Q: The target is a HEAT repeat domain-containing protein from Flammeovirga, with this sequence: MILDKKDLILDFVTKEITKEEFEEQYPQVLNKEYLDKQFKAALKNKDALTIDYLFKIRVYISNDFFYLICKQLITEDWHRQHENIALMFQFNYKNPDCIDIVVQSMYLQCEHWDEDAHRDPFIRKCAYILGDLKTPYAIAKLKELSLSDDEMIKGYCTYQLKRIGEIT

The starting minibinder is: MSEVERITELLRSELAKLLKKKGKNLHGEIYTIEKNGYEISIQDFFIDDEIKYLVVAEEDGEQVLAVLFDEDLEIYMIFEY

A: Every structure and binding outcome discussed here is a computer prediction, not a measurement.

Q: Round 1 is E58V. The binder's Glu58, on strand 3, forms a salt bridge with the target's Arg124. What happens?

A: It ranks far worse than the starting design, which remains the reference, and no reliable pose emerges. Valine is short and uncharged, so the lost pairing with arginine is the likely cause.

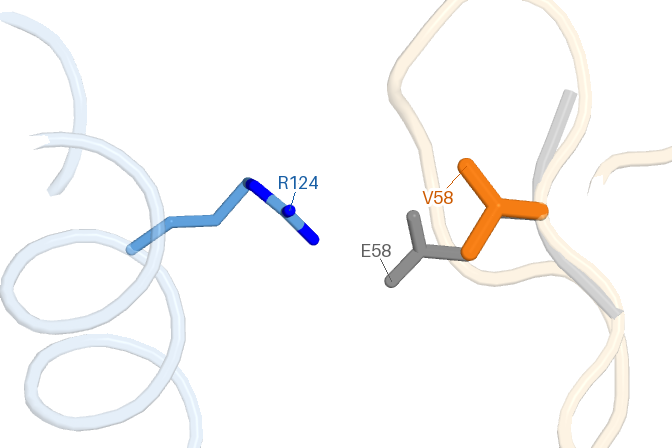
E58V is overlaid on the earlier pose near the target's Arg124, with the old side chain gray, the new one orange and target residues blue. Only one of the repeated predictions is pictured each time, with dashes for its possible hydrogen bonds; the text counts only contacts that most of the models share.

Q: Round 2 is N25Y+H27F+I30L+F45L. In the binder's loop, Asn25 grazes the target's Lys15, His27 lies against Phe12, Val13 and Lys56, hydrogen bonding to the backbone of the latter two, and Ile30 meets Asn84. On strand 2, Phe45 covers the target's Met88, Phe91 and Asn92. How does the set fare?

A: It is predicted to be beneficial and becomes the reference. Tyr25 makes no lasting contact, while Phe27 keeps histidine's neighbors without the hydrogen bonds. Leu30 shifts to the target's Glu83 and Leu87, Leu45 retains Met88 and Asn92, and the binder's Phe46 gains the target's Arg58. Better nonpolar packing may be responsible, but no single mutation can take the credit.

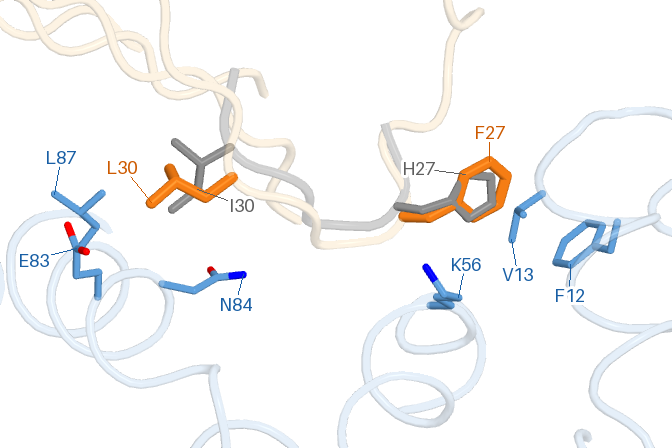
H27F and I30L are shown with the target's Phe12, Val13, Lys56, Glu83, Asn84 and Leu87.

Q: Round 3 is E58D, shortening the binder side chain that pairs with the target's Arg124. What follows?

A: The variant ranks worse and is dropped. Asp58 still forms the salt bridge, so charge alone seems insufficient. Glutamate's extra carbon may allow a more comfortable reach.

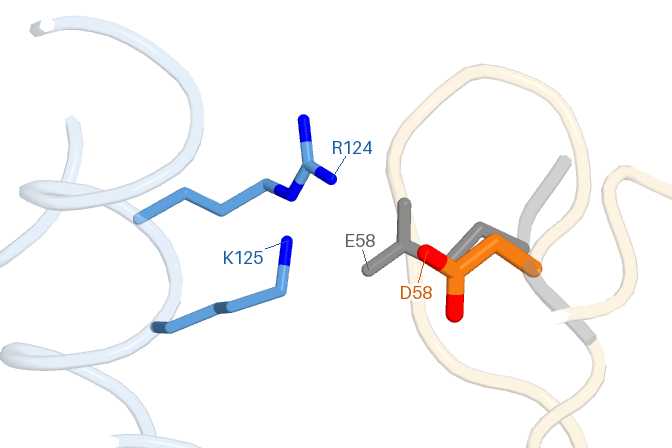
E58D appears beside the target's Arg124 and Lys125.

Q: Round 4 is G28N. The backbone of the binder's loop residue Gly28 hydrogen bonds to the target's Asn84. What does a side chain do here?

A: The predicted effect is neutral, so glycine stays. Asn28 preserves that bond and leans on the target's Phe55 and Arg58. The added packing may be offset by giving up glycine's backbone freedom.

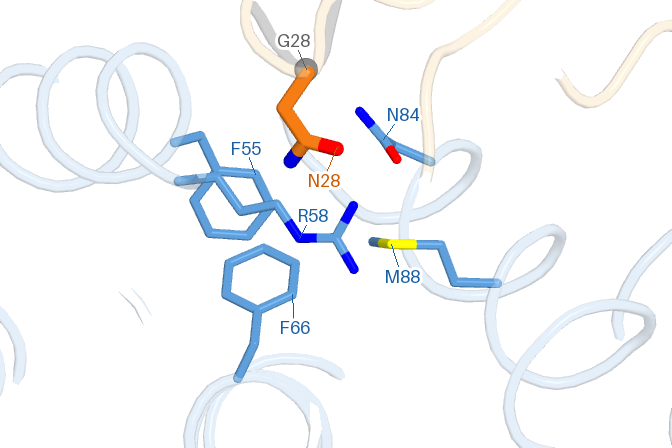
G28N is drawn among the target's Phe55, Arg58, Phe66, Asn84 and Met88.

Q: Round 5 is L45V, where the binder's leucine rests on the target's Met88 and Asn92. How does it rank?

A: About the same, and the reference keeps leucine. Val45 only brushes the target's Arg58, Met88 and Asn92. Either close packing matters little here or valine's preference for strands compensates.

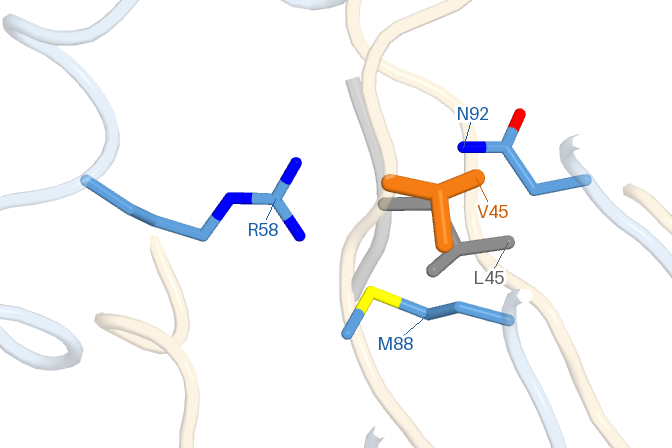
L45V is shown near the target's Arg58, Met88 and Asn92.

Q: Round 6 is N36D, in a binder loop with no persistent target contact. What is the result?

A: It is predicted to be neutral and is not kept. Asp36 also stays clear of the target, which probably explains why the added charge goes unnoticed.

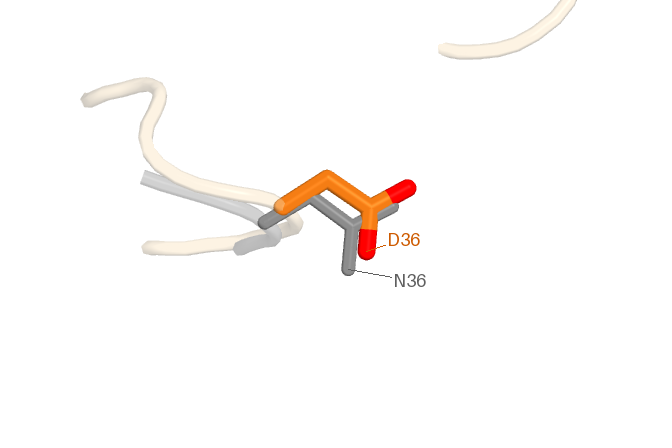
N36D is shown with no target residue near enough to draw.

Q: Round 7 is L30K. The binder's Leu30 sits against the target's Glu83 and Leu87. How does lysine do?

A: The prediction is deleterious, so leucine stays. Lys30 ends up near the target's Lys125, and the like charges probably repel. The binder's Tyr25 and Phe46 gain backbone hydrogen bonds to Lys15 and Asn92, respectively, but Phe27 and Glu29 both lose the target's Lys56, and Gly28 loses Asn84.

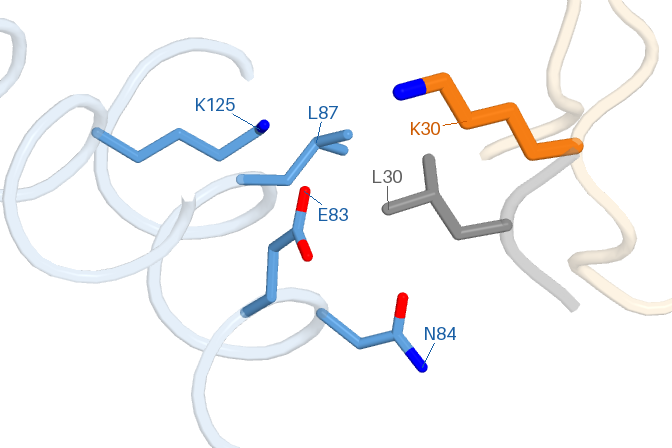
L30K appears with the target's Glu83, Asn84, Leu87 and Lys125.

Q: Round 8 is L30I+L45N+E58D+E62A. The binder's Leu30 touches the target's Glu83 and Leu87, Leu45 touches Met88 and Asn92, Glu58 pairs with Arg124, and Glu62, on strand 4, lies on Tyr159. What comes of it?

A: This combination ranks far worse and is discarded. Ile30 trades the target's Leu87 for Asn84, Asn45 hydrogen bonds to Asn92 but leaves Met88, Asp58 keeps the bridge, and Ala62 hardly reaches Tyr128 and Tyr159. E58D ranks worse alone and probably contributes, and thinner packing may add to the cost.

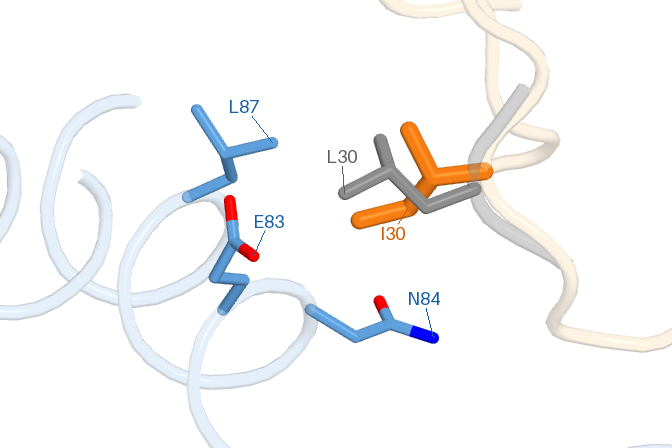
L30I is drawn beside the target's Glu83, Asn84 and Leu87.

Q: Round 9 is F27I+L45I+L54A+Y81E. The binder's Phe27 contacts the target's Phe12, Val13 and Lys56, Leu45 contacts Met88 and Asn92, and Leu54, on strand 3, contacts Leu87 and Phe91. Its terminal Tyr81 nestles among the target's Phe91, Tyr128, Asp132 and Arg163, hydrogen bonding to Gln90 and Asp132. What is predicted?

A: A strongly deleterious effect, with no dependable pose, so the reference stands. The set strips away aromatic and aliphatic surface and could put a negative charge beside the target's Asp132. Either might hurt, but the causes cannot be separated.

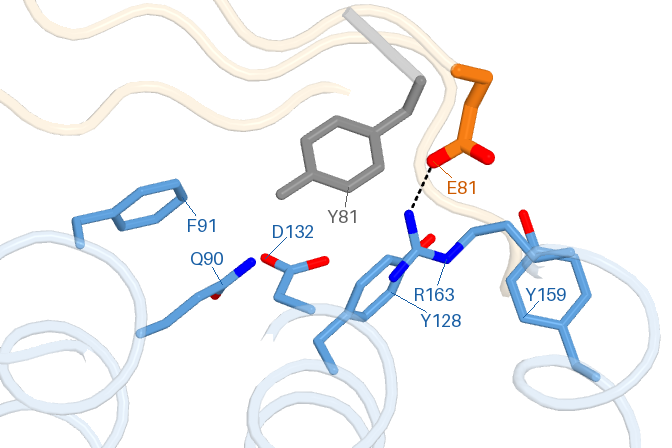
Y81E is shown with the target's Gln90, Phe91, Tyr128, Asp132, Tyr159 and Arg163.

Q: Round 10 is L30F, putting a ring where the binder's leucine meets the target's Glu83 and Leu87. How does it compare?

A: It ranks worse, and leucine is retained. Phe30 holds Leu87 but loses Glu83, while the binder's Asp44 gains a salt bridge with the target's Arg58. A rigid ring may fit this spot less well than leucine does.

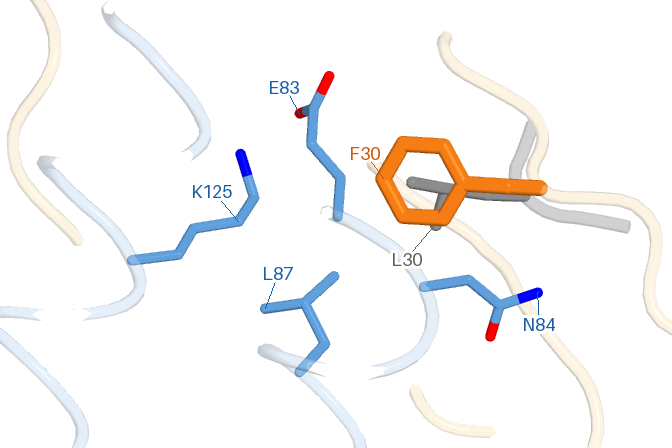
L30F appears among the target's Glu83, Asn84, Leu87 and Lys125.

Q: Round 11 is L45F+V56T+E62D+Q63I. The binder's Leu45 meets the target's Met88 and Asn92, Val56 on strand 3 meets Phe91, and Glu62 meets Tyr159. On strand 4, Gln63 hydrogen bonds to the target's Gln90, contacts Phe91 and Tyr128, and bonds to Tyr128 through its backbone. What happens?

A: Together they are predicted to be deleterious and are set aside. Phe45 adds the target's Phe91 and Asp62 keeps Tyr159, but Thr56 only skims Phe91, and Ile63 retains just its Tyr128 contacts. Losing the Gln90 bond and placing a polar threonine by an aromatic ring are plausible costs, though neither is isolated.

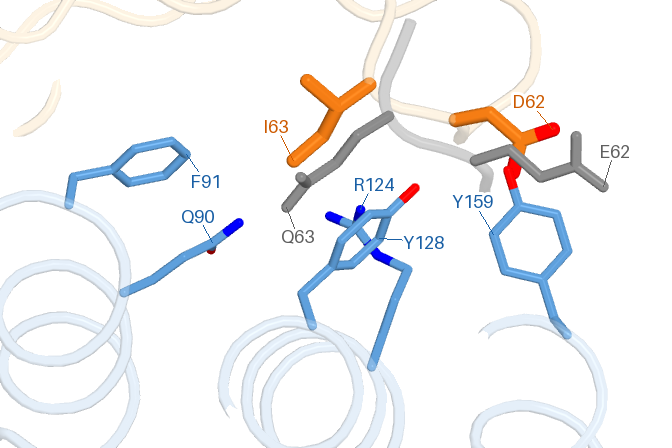
Q63I and E62D are drawn with the target's Gln90, Phe91, Arg124, Tyr128 and Tyr159.

Q: Round 12 is L68I. The binder's Leu68, on strand 4, has no regular contact with the target. What is the outcome?

A: The mutation ranks better and joins the reference. Ile68 lightly touches the target's Phe91, which seems too little to explain the gain. Isoleucine's branching suits strands and may steady the binder's sheet.

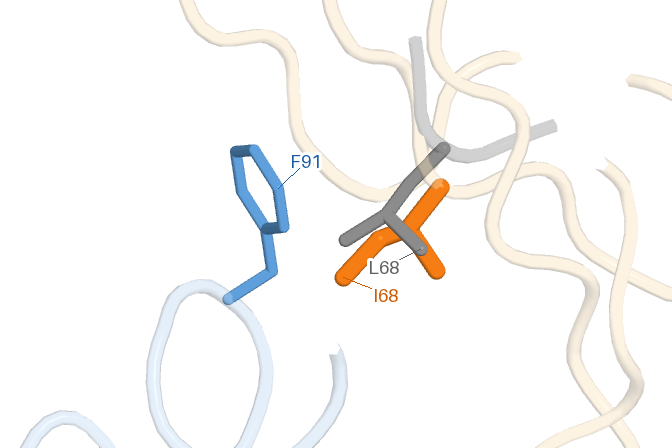
L68I is shown near the target's Phe91.

Q: Round 13 is F27R+L54F+E58D+Y81W. The binder's Phe27 lies on the target's Phe12, Val13 and Lys56, Leu54 lies on Leu87 and Phe91, and Glu58 pairs with Arg124. Tyr81 bonds to Gln90 and Asp132 while fitting against Phe91, Tyr128 and Arg163. How do these fare?

A: They rank far worse and are not adopted. The binder takes a different pose, in which Phe54 keeps its partners, but Arg27 merely grazes the target's Arg124, Asp58 has no stable partner, and Trp81 packs and hydrogen bonds at Asn92. Disturbing several anchors together probably undoes the original arrangement.

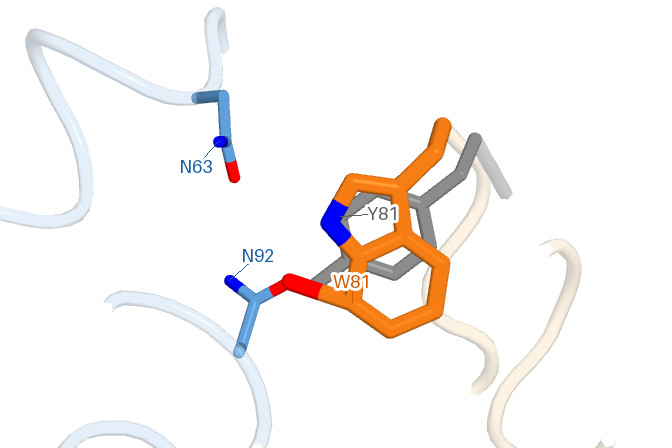
Y81W is shown, with the two binders superimposed, near the target's Asn63 and Asn92.

Q: Round 14 is V56I, enlarging a binder residue that rests on the target's Phe91. What does the extra carbon do?

A: It is predicted to be deleterious, so valine stays. Ile56 reaches the target's Leu87 as well as Phe91, but the binder's Leu54 loses Leu87 and Leu45 loses Met88. The added bulk appears to displace its neighbors.

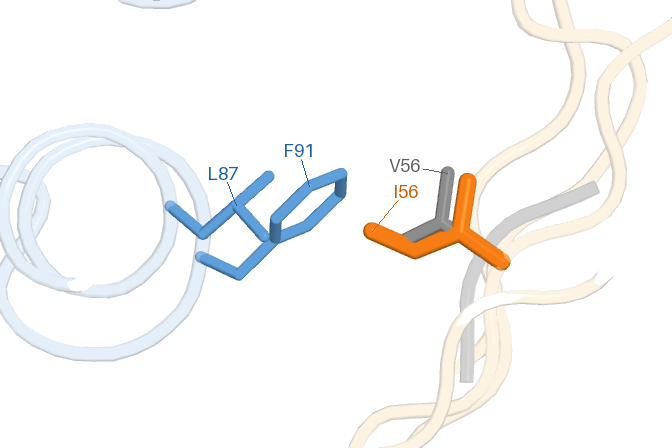
V56I appears against the target's Leu87 and Phe91.

Q: Round 15 is D44Q. The binder's Asp44, on strand 2, makes only glancing contact with the target's Arg58. How does it rank?

A: Better, and it becomes the reference. Gln44 makes no consistent contact, but the nearby binder loop rearranges. Tyr25 settles on the target's Val13, Phe27 moves from Phe12 and Val13 to Arg58 and Val59, and Gly28 releases Asn84. The benefit looks indirect, perhaps arising from this repacking or from glutamine suiting a strand better than aspartate.

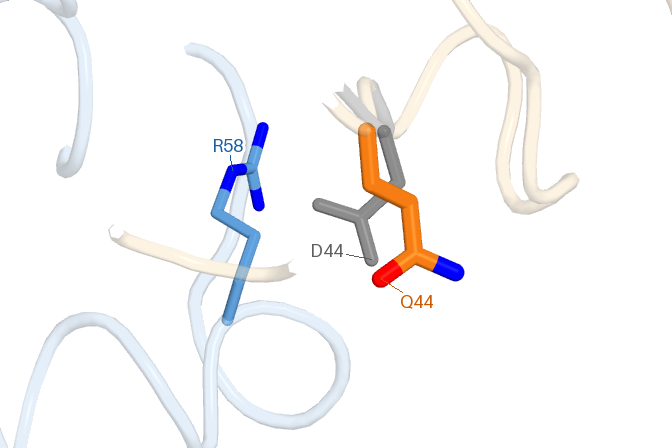
D44Q is drawn beside the target's Arg58.

Q: Round 16 is L30Y, again at the binder leucine facing the target's Glu83 and Leu87. What does tyrosine bring?

A: A worse ranking, leaving the reference unchanged. Tyr30 keeps both partners and hydrogen bonds to Glu83. The binder's Tyr25 also gains the target's Lys15, and Gln43 and Leu54 gain Leu87. These contacts do not explain the decline, though phenylalanine's result likewise suggests that rings fit poorly here.

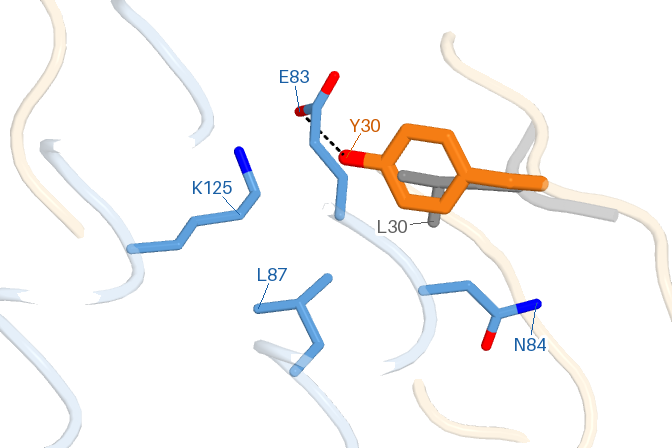
L30Y is shown with the target's Glu83, Asn84, Leu87 and Lys125.

Q: Which design is best overall?

A: The one from round 15, carrying N25Y+H27F+I30L+D44Q+F45L+L68I. It ranks far better than the start and has a confidently predicted interface. Its sequence is: MSEVERITELLRSELAKLLKKKGKYLFGELYTIEKNGYEISIQQLFIDDEIKYLVVAEEDGEQVLAVIFDEDLEIYMIFEY

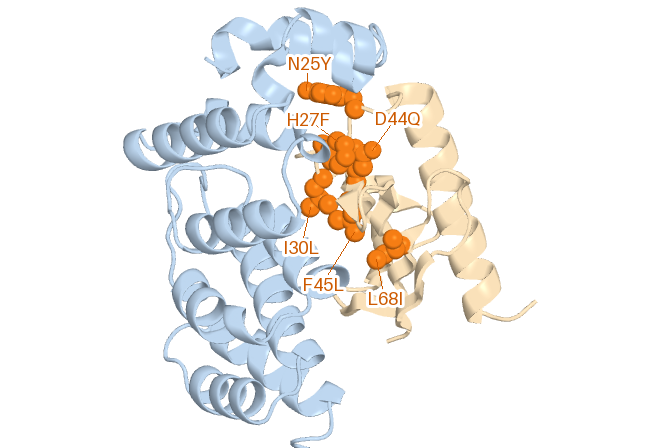
The whole final complex has the target in pale blue, the binder in pale orange and side chains that differ from the start as orange spheres.

Q: What does this target want from a binder?

A: The predictions favor a nonpolar sheet face over the target's Phe91, supplied by the binder's Leu54, Val56, Ala66, Phe79 and Tyr81. Around it, they favor glutamate at binder position 58 to reach Arg124, and leucine at 30 against Glu83 and Leu87. Isoleucine at 68 and glutamine at 44 are preferred despite little direct contact, while 45 accepts leucine or valine.

The best model also places the binder's Tyr25 on the target's Leu10, Val13 and Thr14, Phe27 and Phe46 on Arg58 and Val59, and Glu29 in a salt bridge with Lys56. The binder's Gln43 hydrogen bonds to Asn84, Gln63 to Gln90, and Tyr81 to Gln90 and Asp132, although none of these residues is tested alone.

The predictions disfavor shortening or neutralizing the binder's Glu58, putting lysine or a ring at 30, and enlarging Val56. Extra contacts alone do not reliably improve predicted binding, particularly when they displace existing ones.